# Side chains at a minibinder's interface with a bacterial peroxidase

The target is a bacterial peroxidase.

Target sequence: MTGNDEPGYSLARGRNSPDLSEADSGMLHYARMLTRDPGSIQRGDIDRLRELGFGDRAVLDICQVVSYYNYVNRLADGLGVELEDWWADEDMVMTRAEFEAVTG

Starting binder sequence: GFDSEAYGFHLLLSLRLGVSISEAREHNEEILAEHLADMKELLEEYDREGGSFEELREAAKEIVKKLIRRQLETPSVILRKRYGLN

Modelled complex:
């Protein structure tokens, strides 16, 4: 029914849409920076999250959650674990129907 | 390896479905603790019984695959429990 539901690793499923709040977009930007270029994070990046409404506790929680995912990512790469197609299709998120039922 | 943007999507999905960032963090910590115990047990077994490095690496890879699956399932598990969708 809803063929536009992409596997859960990417918002590139076409969801840079008006449905993303500025806060959501800012959090995802911070997650990307922490993943790809953590040495570039500066005070201004944290201040941006605060301006978007994330309190200090939330900022720390975001940092930890993203760091846990990066731990997994780096461990998989270091051991030669390969992402298989079935992971991308089956295990990344609840089904589209389940998602819509919860958010509807 | 995994695309970090996909992991960012899982965090966003959690927030938009009403899973707090703290709930996600707590669940990840539980998963990580079990993972570390699994790795410790594997290393202790290897120390006792020996084996080739390739055997050790393959067993460690299976433990990591389990970790990946559990981390990817986190928003769904929390929401199913909260809303009784099991």
């Amino acid at each position: 029914m809803t063929g536009n539901d992409e596997p859960g690793y990417s918002l590139a499923r076409g969801r840079n849409s008006p449905d993303l709040s500025e806060a959501d977009s800012g959090m995802l930007h911070y997650a990307r920076m922490l993943t790809r270029d953590p040495g570039s994070i500066q005070r201004g990046d944290i201040d941006r999250l605060r301006e978007l409404g994330f309190g200090d506790r939330a900022v720390l929680d975001i940092c930890q959650v993203v760091s846990y995912y990066n731990y997994v990512n780096r461990l998989a790469d270091g051991l030669g674990v390969e992402l298989e197609d079935w992971w991308a299709d089956e295990d990344m998120v609840m089904t589209r129907a389940e998602f819509e039922a919860v958010t509807g | 390896g995994f695309d970090s943007e996909a992991y960012g999507f899982h965090l966003l999905l959690s927030l938009r479905l009403g899973v707090s960032i703290s709930e996600a963090r707590e669940h990840n910590e539980e998963i990580l603790a079990e993972h570390l115990a699994d790795m410790k047990e594997l290393l202790e077994e290897y120390d006792r019984e020996g084996g080739s490095f390739e055997e050790l690496r393959e067993a460690a890879k299976e433990i990591v695959k389990k970790l990946i699956r559990r981390q990817l399932e986190t928003p769904s598990v929390i929401l199913r429990k909260r809303y009784g969708l099991n």

Every structure and binding outcome here is a computed prediction, not a measurement.

## The third helix and its neighbors

Does replacing L with R at position 67 and I with R at position 68 give the starting binder better predicted affinity? No, far poorer, so the start is kept. Both original side chains rest against target V72, and binder I68 also meets target W87. The variant cannot be placed reliably, plausibly because this nonpolar patch cannot accommodate buried charge, though neither arginine is tested alone.

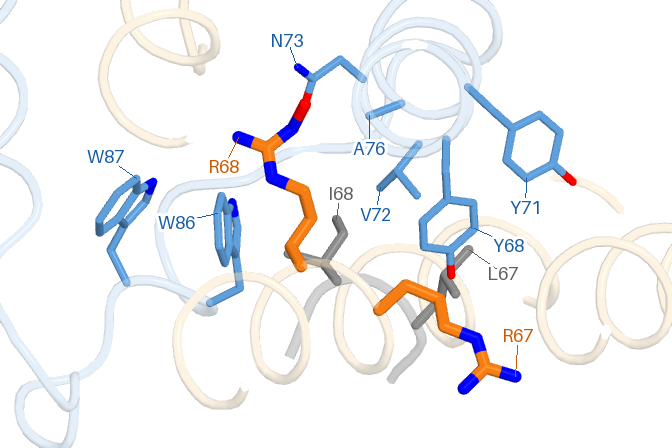
L to R at position 67 and I to R at position 68 near target V72 and W87, with old side chains gray, new ones orange and target residues blue. Dashes in these pictures mark polar contacts in a single prediction; the discussion ignores those that don't recur across predictions.

What would you expect L to A at position 12 and Y to L at position 83 to do to binding? Probably nothing, and neither is kept. Alanine retains target L28 but gives up target L11, L20 and D24 as the binder shifts, suggesting that leucine's reach is dispensable. Position 83 has no stable partner either way.

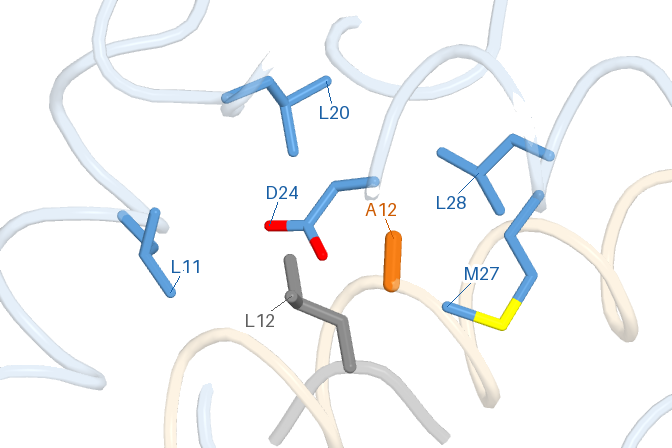
L to A at position 12, near target L11, L20, D24 and L28.

Is the variant with H to N at position 10 and R to Y at position 25 predicted to bind worse than the start? Yes, worse, and it is dropped. Asparagine keeps target V93 and adds M94. Tyrosine trades a salt bridge with target D61 for a hydrogen bond to target Q64 and added packing against V65 and Y68. The binder shifts and its first helix loses target L20, D24 and M27, which may outweigh the gains.

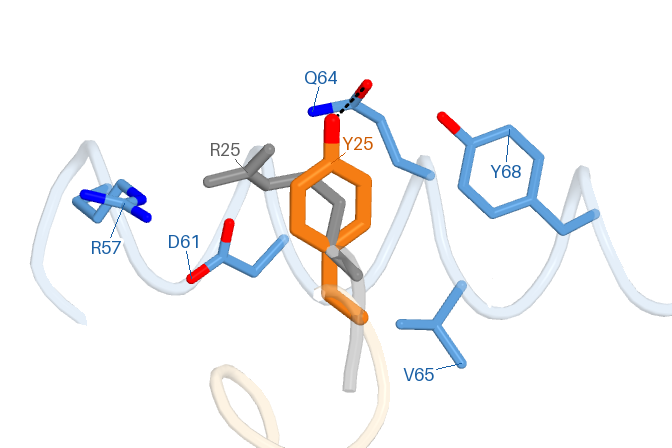
R to Y at position 25, near target D61, Q64, V65 and Y68.

## Around target V65, Y68 and Y69

Do L to E at position 13 and A to I at position 24 improve predicted affinity? Yes, and this becomes the best design so far. Glutamate gives up packing against target V93, while isoleucine settles against target V65, which alanine hardly reached. Fuller nonpolar packing is a plausible reason, but the replacements come together, and other contacts form too, including binder L11 with target Y69.

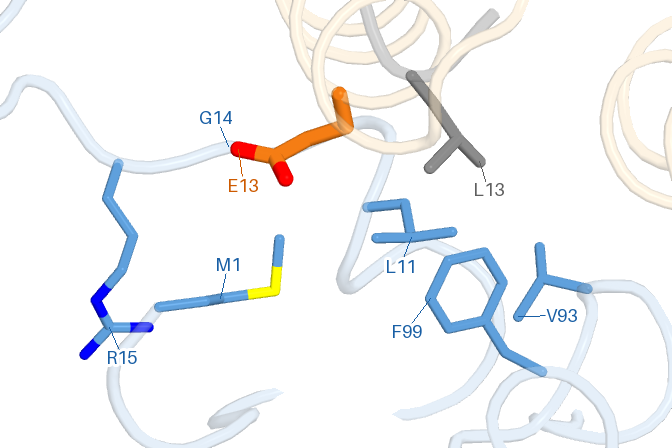
L to E at position 13, near target L11 and V93.

How would you expect S to R at position 4 and Q to T at position 71 to affect binding? They probably strengthen it, and both are carried forward. Arginine, in the binder's opening loop, adds packing against target N73 and a salt bridge to target D77. Threonine loses target V72 but stays against target Y68 and Y69, hydrogen bonding to the former. Either new polar contact could contribute.

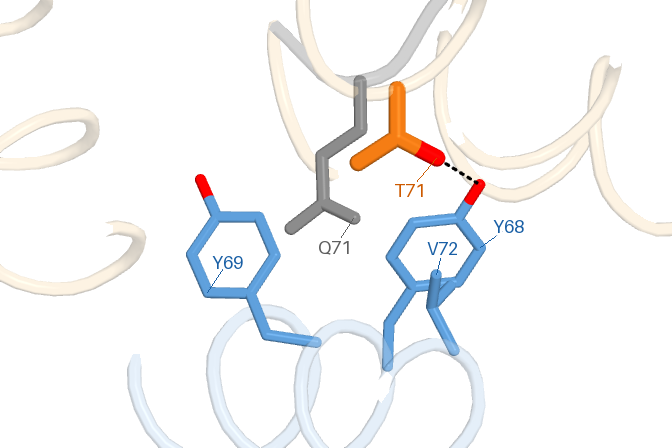
Q to T at position 71, near target Y68, Y69 and V72.

## The target's D91 to M94 loop and its tyrosines

Is the variant with L to F at position 72 and E to N at position 73 predicted to bind worse than the best design so far? No, they are comparable, and it is set aside. Phenylalanine covers target W87 and M92 as leucine does but loses D91, while asparagine gains target M92. The larger ring seems to offer little extra.

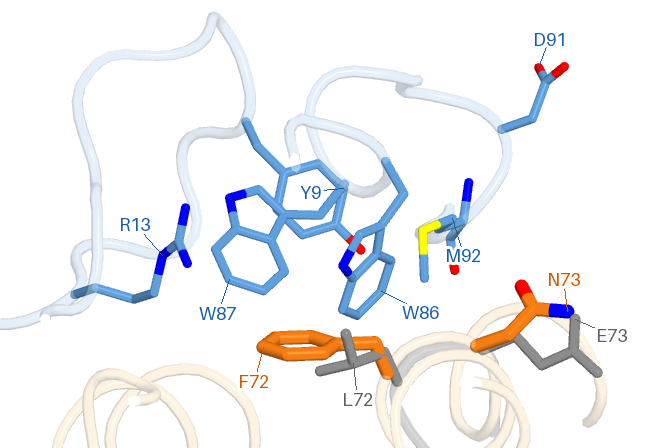
L to F at position 72 and E to N at position 73, near target W87, D91 and M92.

Do L to M at position 32 and E to R at position 73 raise predicted affinity? No, it is about equal, so neither stays. Methionine keeps target Y71 and adds Y68, and arginine forms a salt bridge with target D91 where glutamate had no lasting partner. The added contacts leave this flat result unexplained.

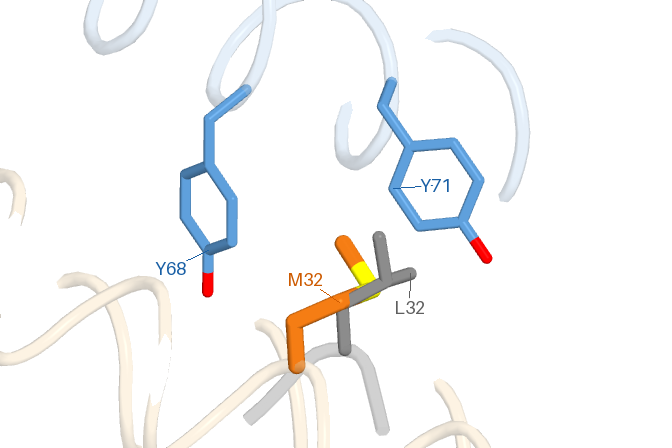
L to M at position 32, near target Y68 and Y71.

What should L to A at position 17 and Y to L at position 83 do to predicted binding? Probably nothing, and the best design so far stands. Alanine loses target V93, and position 83 loses a glancing touch with target T103. Both contacts appear peripheral.

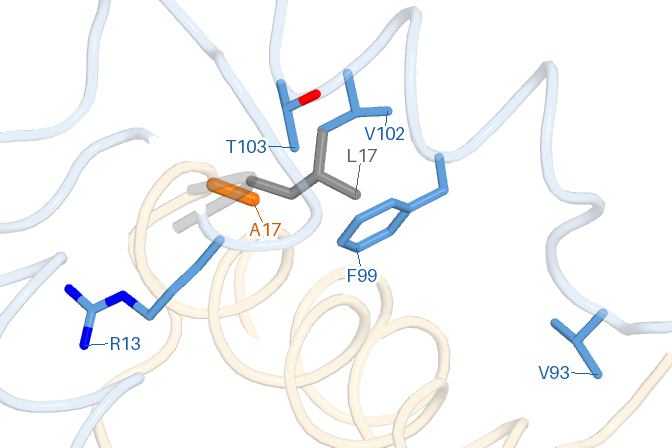
L to A at position 17, near target V93 and F99.

Do N to F at position 28 and I to V at position 31 make modeled binding worse? No, it is comparable, and neither is adopted. Phenylalanine extends from target Y68 to V65 and Y69, while position 31 only grazes target Y68 in either form. The broader aromatic contact brings no evident benefit.

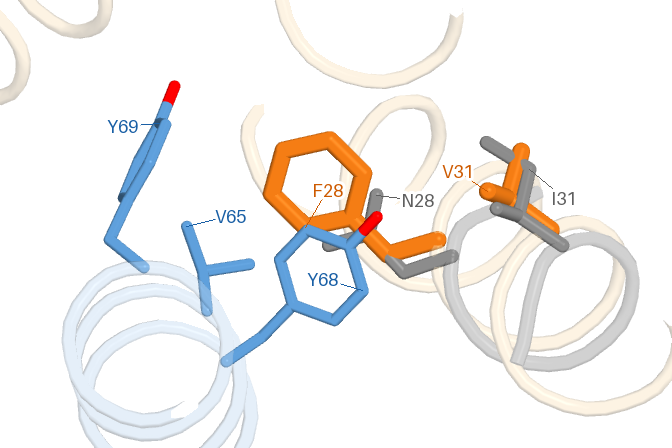
N to F at position 28 and I to V at position 31, near target V65, Y68 and Y69.

Do R to F at position 57 and T to V at position 71 give better predicted affinity? No, poorer, so both are discarded. Phenylalanine lies against target L79 but cannot make arginine's hydrogen bond to its backbone. Valine preserves threonine's packing but lacks the hydroxyl that bonds to target Y68. Binder H35 also loses its hydrogen bond to target Y71. These polar losses probably outweigh the packing gained elsewhere, although their shares cannot be separated.

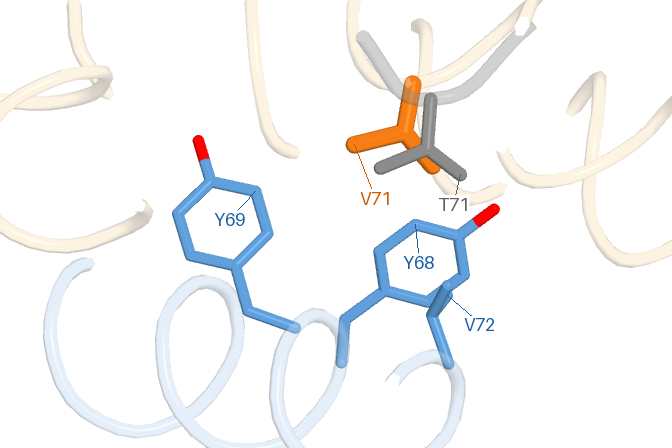
T to V at position 71, near target Y68 and Y69.

What effect on binding would you expect from E to T at position 13 and L to V at position 67? Probably none, and neither is retained. Position 13 still only skims the target loop around V93. Valine keeps leucine's contact with target V72 despite a shift of the binder, suggesting that a smaller nonpolar side chain suffices.

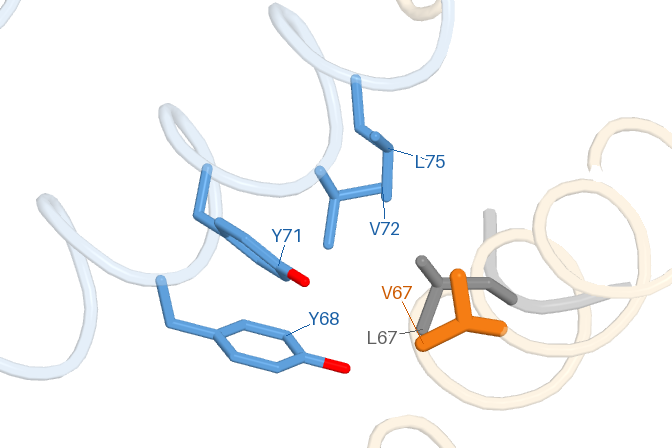
L to V at position 67, near target V72 and L75.

## The first helix and opening loop

Is the variant with R to F at position 16 and L to I at position 72 a weaker predicted binder? No, it is comparable, and it is not taken further. Phenylalanine exchanges a salt bridge with target D24 for packing against target P18 and M94. Isoleucine keeps target W87 and M92 and swaps D91 for W86. The binder repositions, and gains and losses seem to cancel.

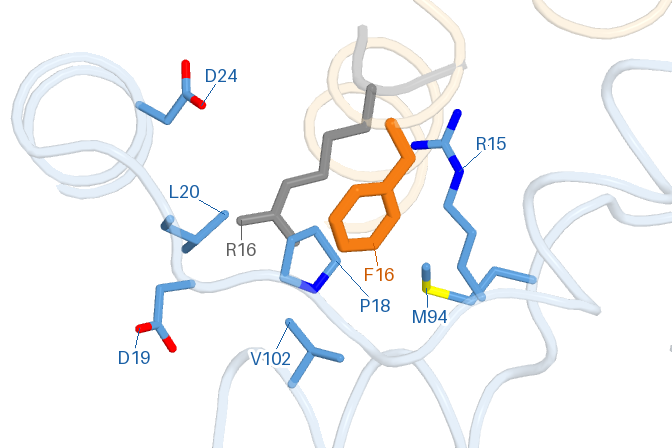
R to F at position 16, near target P18, D24 and M94.

Do G to L at position 8 and L to A at position 12 give better predicted affinity? Yes, and the pair joins the best design so far. Glycine scarcely meets target L28, whereas leucine nestles among target A31, R32, T35, Y69 and F99. As the binder shifts, alanine keeps target L28 and exchanges D24 and M27 for M94 and F99. The earlier round containing this alanine was neutral, which points toward leucine filling empty space, though the smaller neighbor may help it fit.

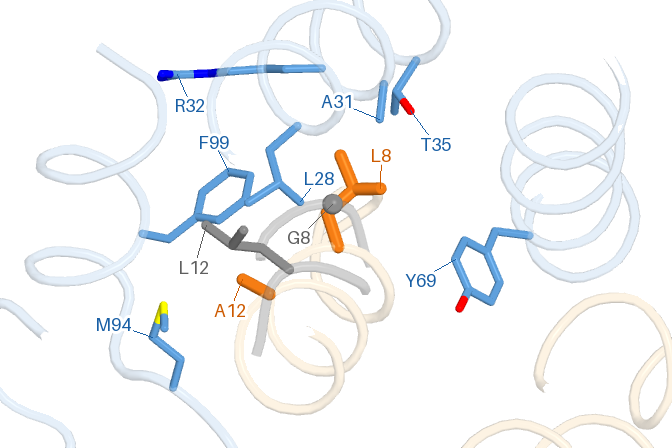
G to L at position 8 and L to A at position 12, near target L28, A31, Y69 and F99.

What would you expect Y to M at position 7 and N to A at position 28 to do to binding? Probably nothing, so both are left behind. Methionine holds target Y69 but loses V72 and N73, and alanine still meets target Y68. The binder shifts, and new hydrogen bonds to the target backbone at P18 and V93 may compensate.

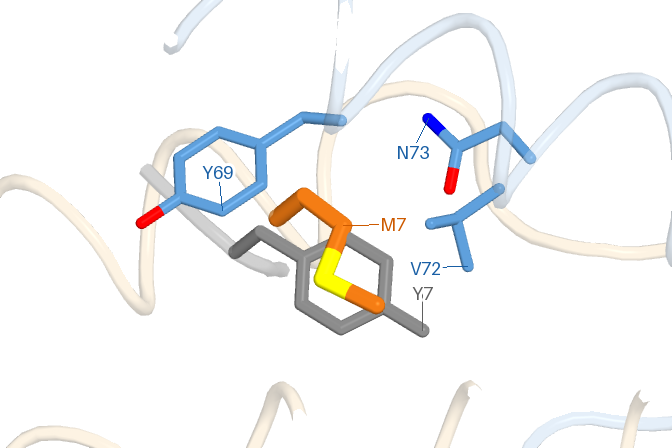
Y to M at position 7, near target Y69, V72 and N73.

Is predicted binding worse with R to P at position 4 and Y to M at position 7? No, it is comparable, and the design stays unchanged. Proline loses the salt bridge to target D77 but preserves the binder's backbone hydrogen bond to target N73. Methionine again holds target Y69, now adding W86. The backbone of binder F2 bonds to target D77, perhaps making up for the bridge.

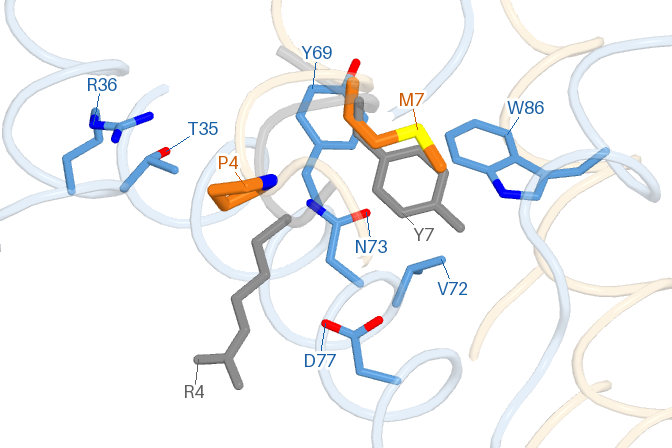
R to P at position 4 and Y to M at position 7, near target Y69, N73, D77 and W86.

## The second helix beside target D61

Do R to Y at position 25 and I to V at position 68 improve predicted affinity? No, it is about equal, and neither is kept. Tyrosine loses the salt bridge to target D61 but also removes a positive charge near target R57, while binder S22 gains a hydrogen bond to target D61. Valine keeps target L83 and trades W87 for V72. Tyrosine is tolerated here, so the earlier setback may reflect its partner replacement or the different background.

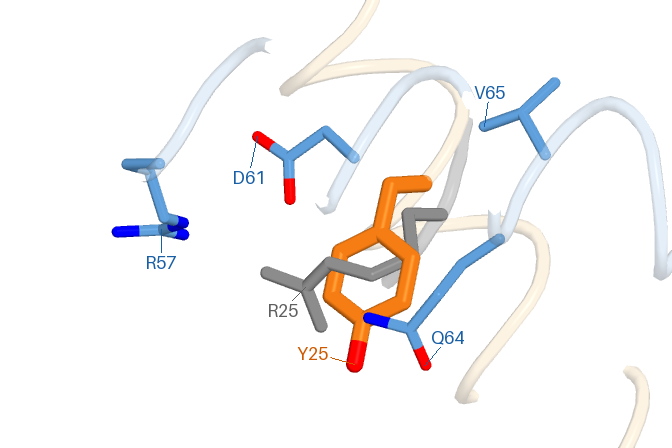
R to Y at position 25, near target R57, D61 and Q64.

How would you expect R to S at position 25 and L to V at position 67 to change binding? Probably very little, and neither is adopted. Serine touches target D61 without the salt bridge or the reach to Q64 and V65, and valine maintains contact with target V72. Relief of repulsion from target R57, with binder S22 again bonding to target D61, may offset the losses.

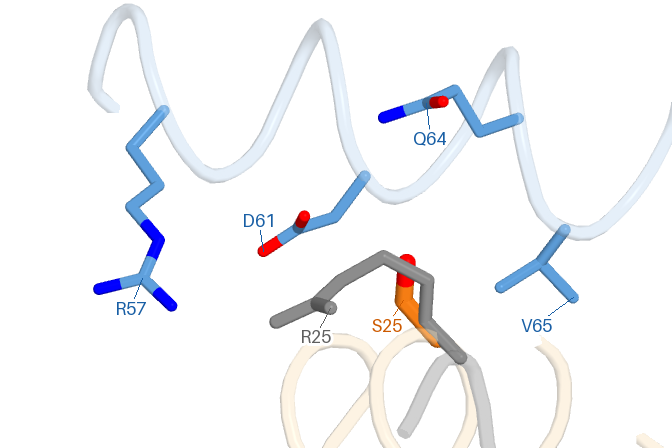
R to S at position 25, near target R57, D61 and Q64.

## The whole interface

The best design overall comes from round 13 and is predicted to bind far better than the start. It carries the new binder residues R4, L8, A12, E13, I24 and T71.

Final binder sequence: GFDREAYLFHLAESLRLGVSISEIREHNEEILAEHLADMKELLEEYDREGGSFEELREAAKEIVKKLIRRTLETPSVILRKRYGLN

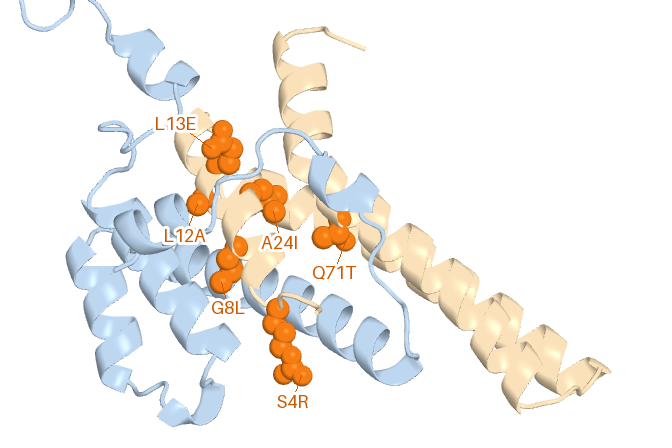
The final complex, with the target pale blue, the binder pale orange and side chains that differ from the start as orange spheres.

The predictions favor nonpolar packing from all three binder helices: leucine at position 8, paired with alanine at 12, toward target A31, Y69 and F99; isoleucine at 24 against target V65; and hydrophobic residues at 67 and 68 around target V72, L83 and W87, where valine is tolerated at either position.

They also favor hydrogen bonding from threonine at binder position 71 to target Y68, and from arginine at 57 to the backbone of target L79. Arginine at position 4 suits target D77, though its salt bridge appears replaceable, and binder positions 25, 28 and 73 accept varied chemistry. Because replacements come in pairs, these individual preferences are inferences. The predictions argue against charging positions 67 and 68 together, stripping the hydrogen bonding groups from 57 and 71 together, and assuming that extra contacts alone mean tighter binding.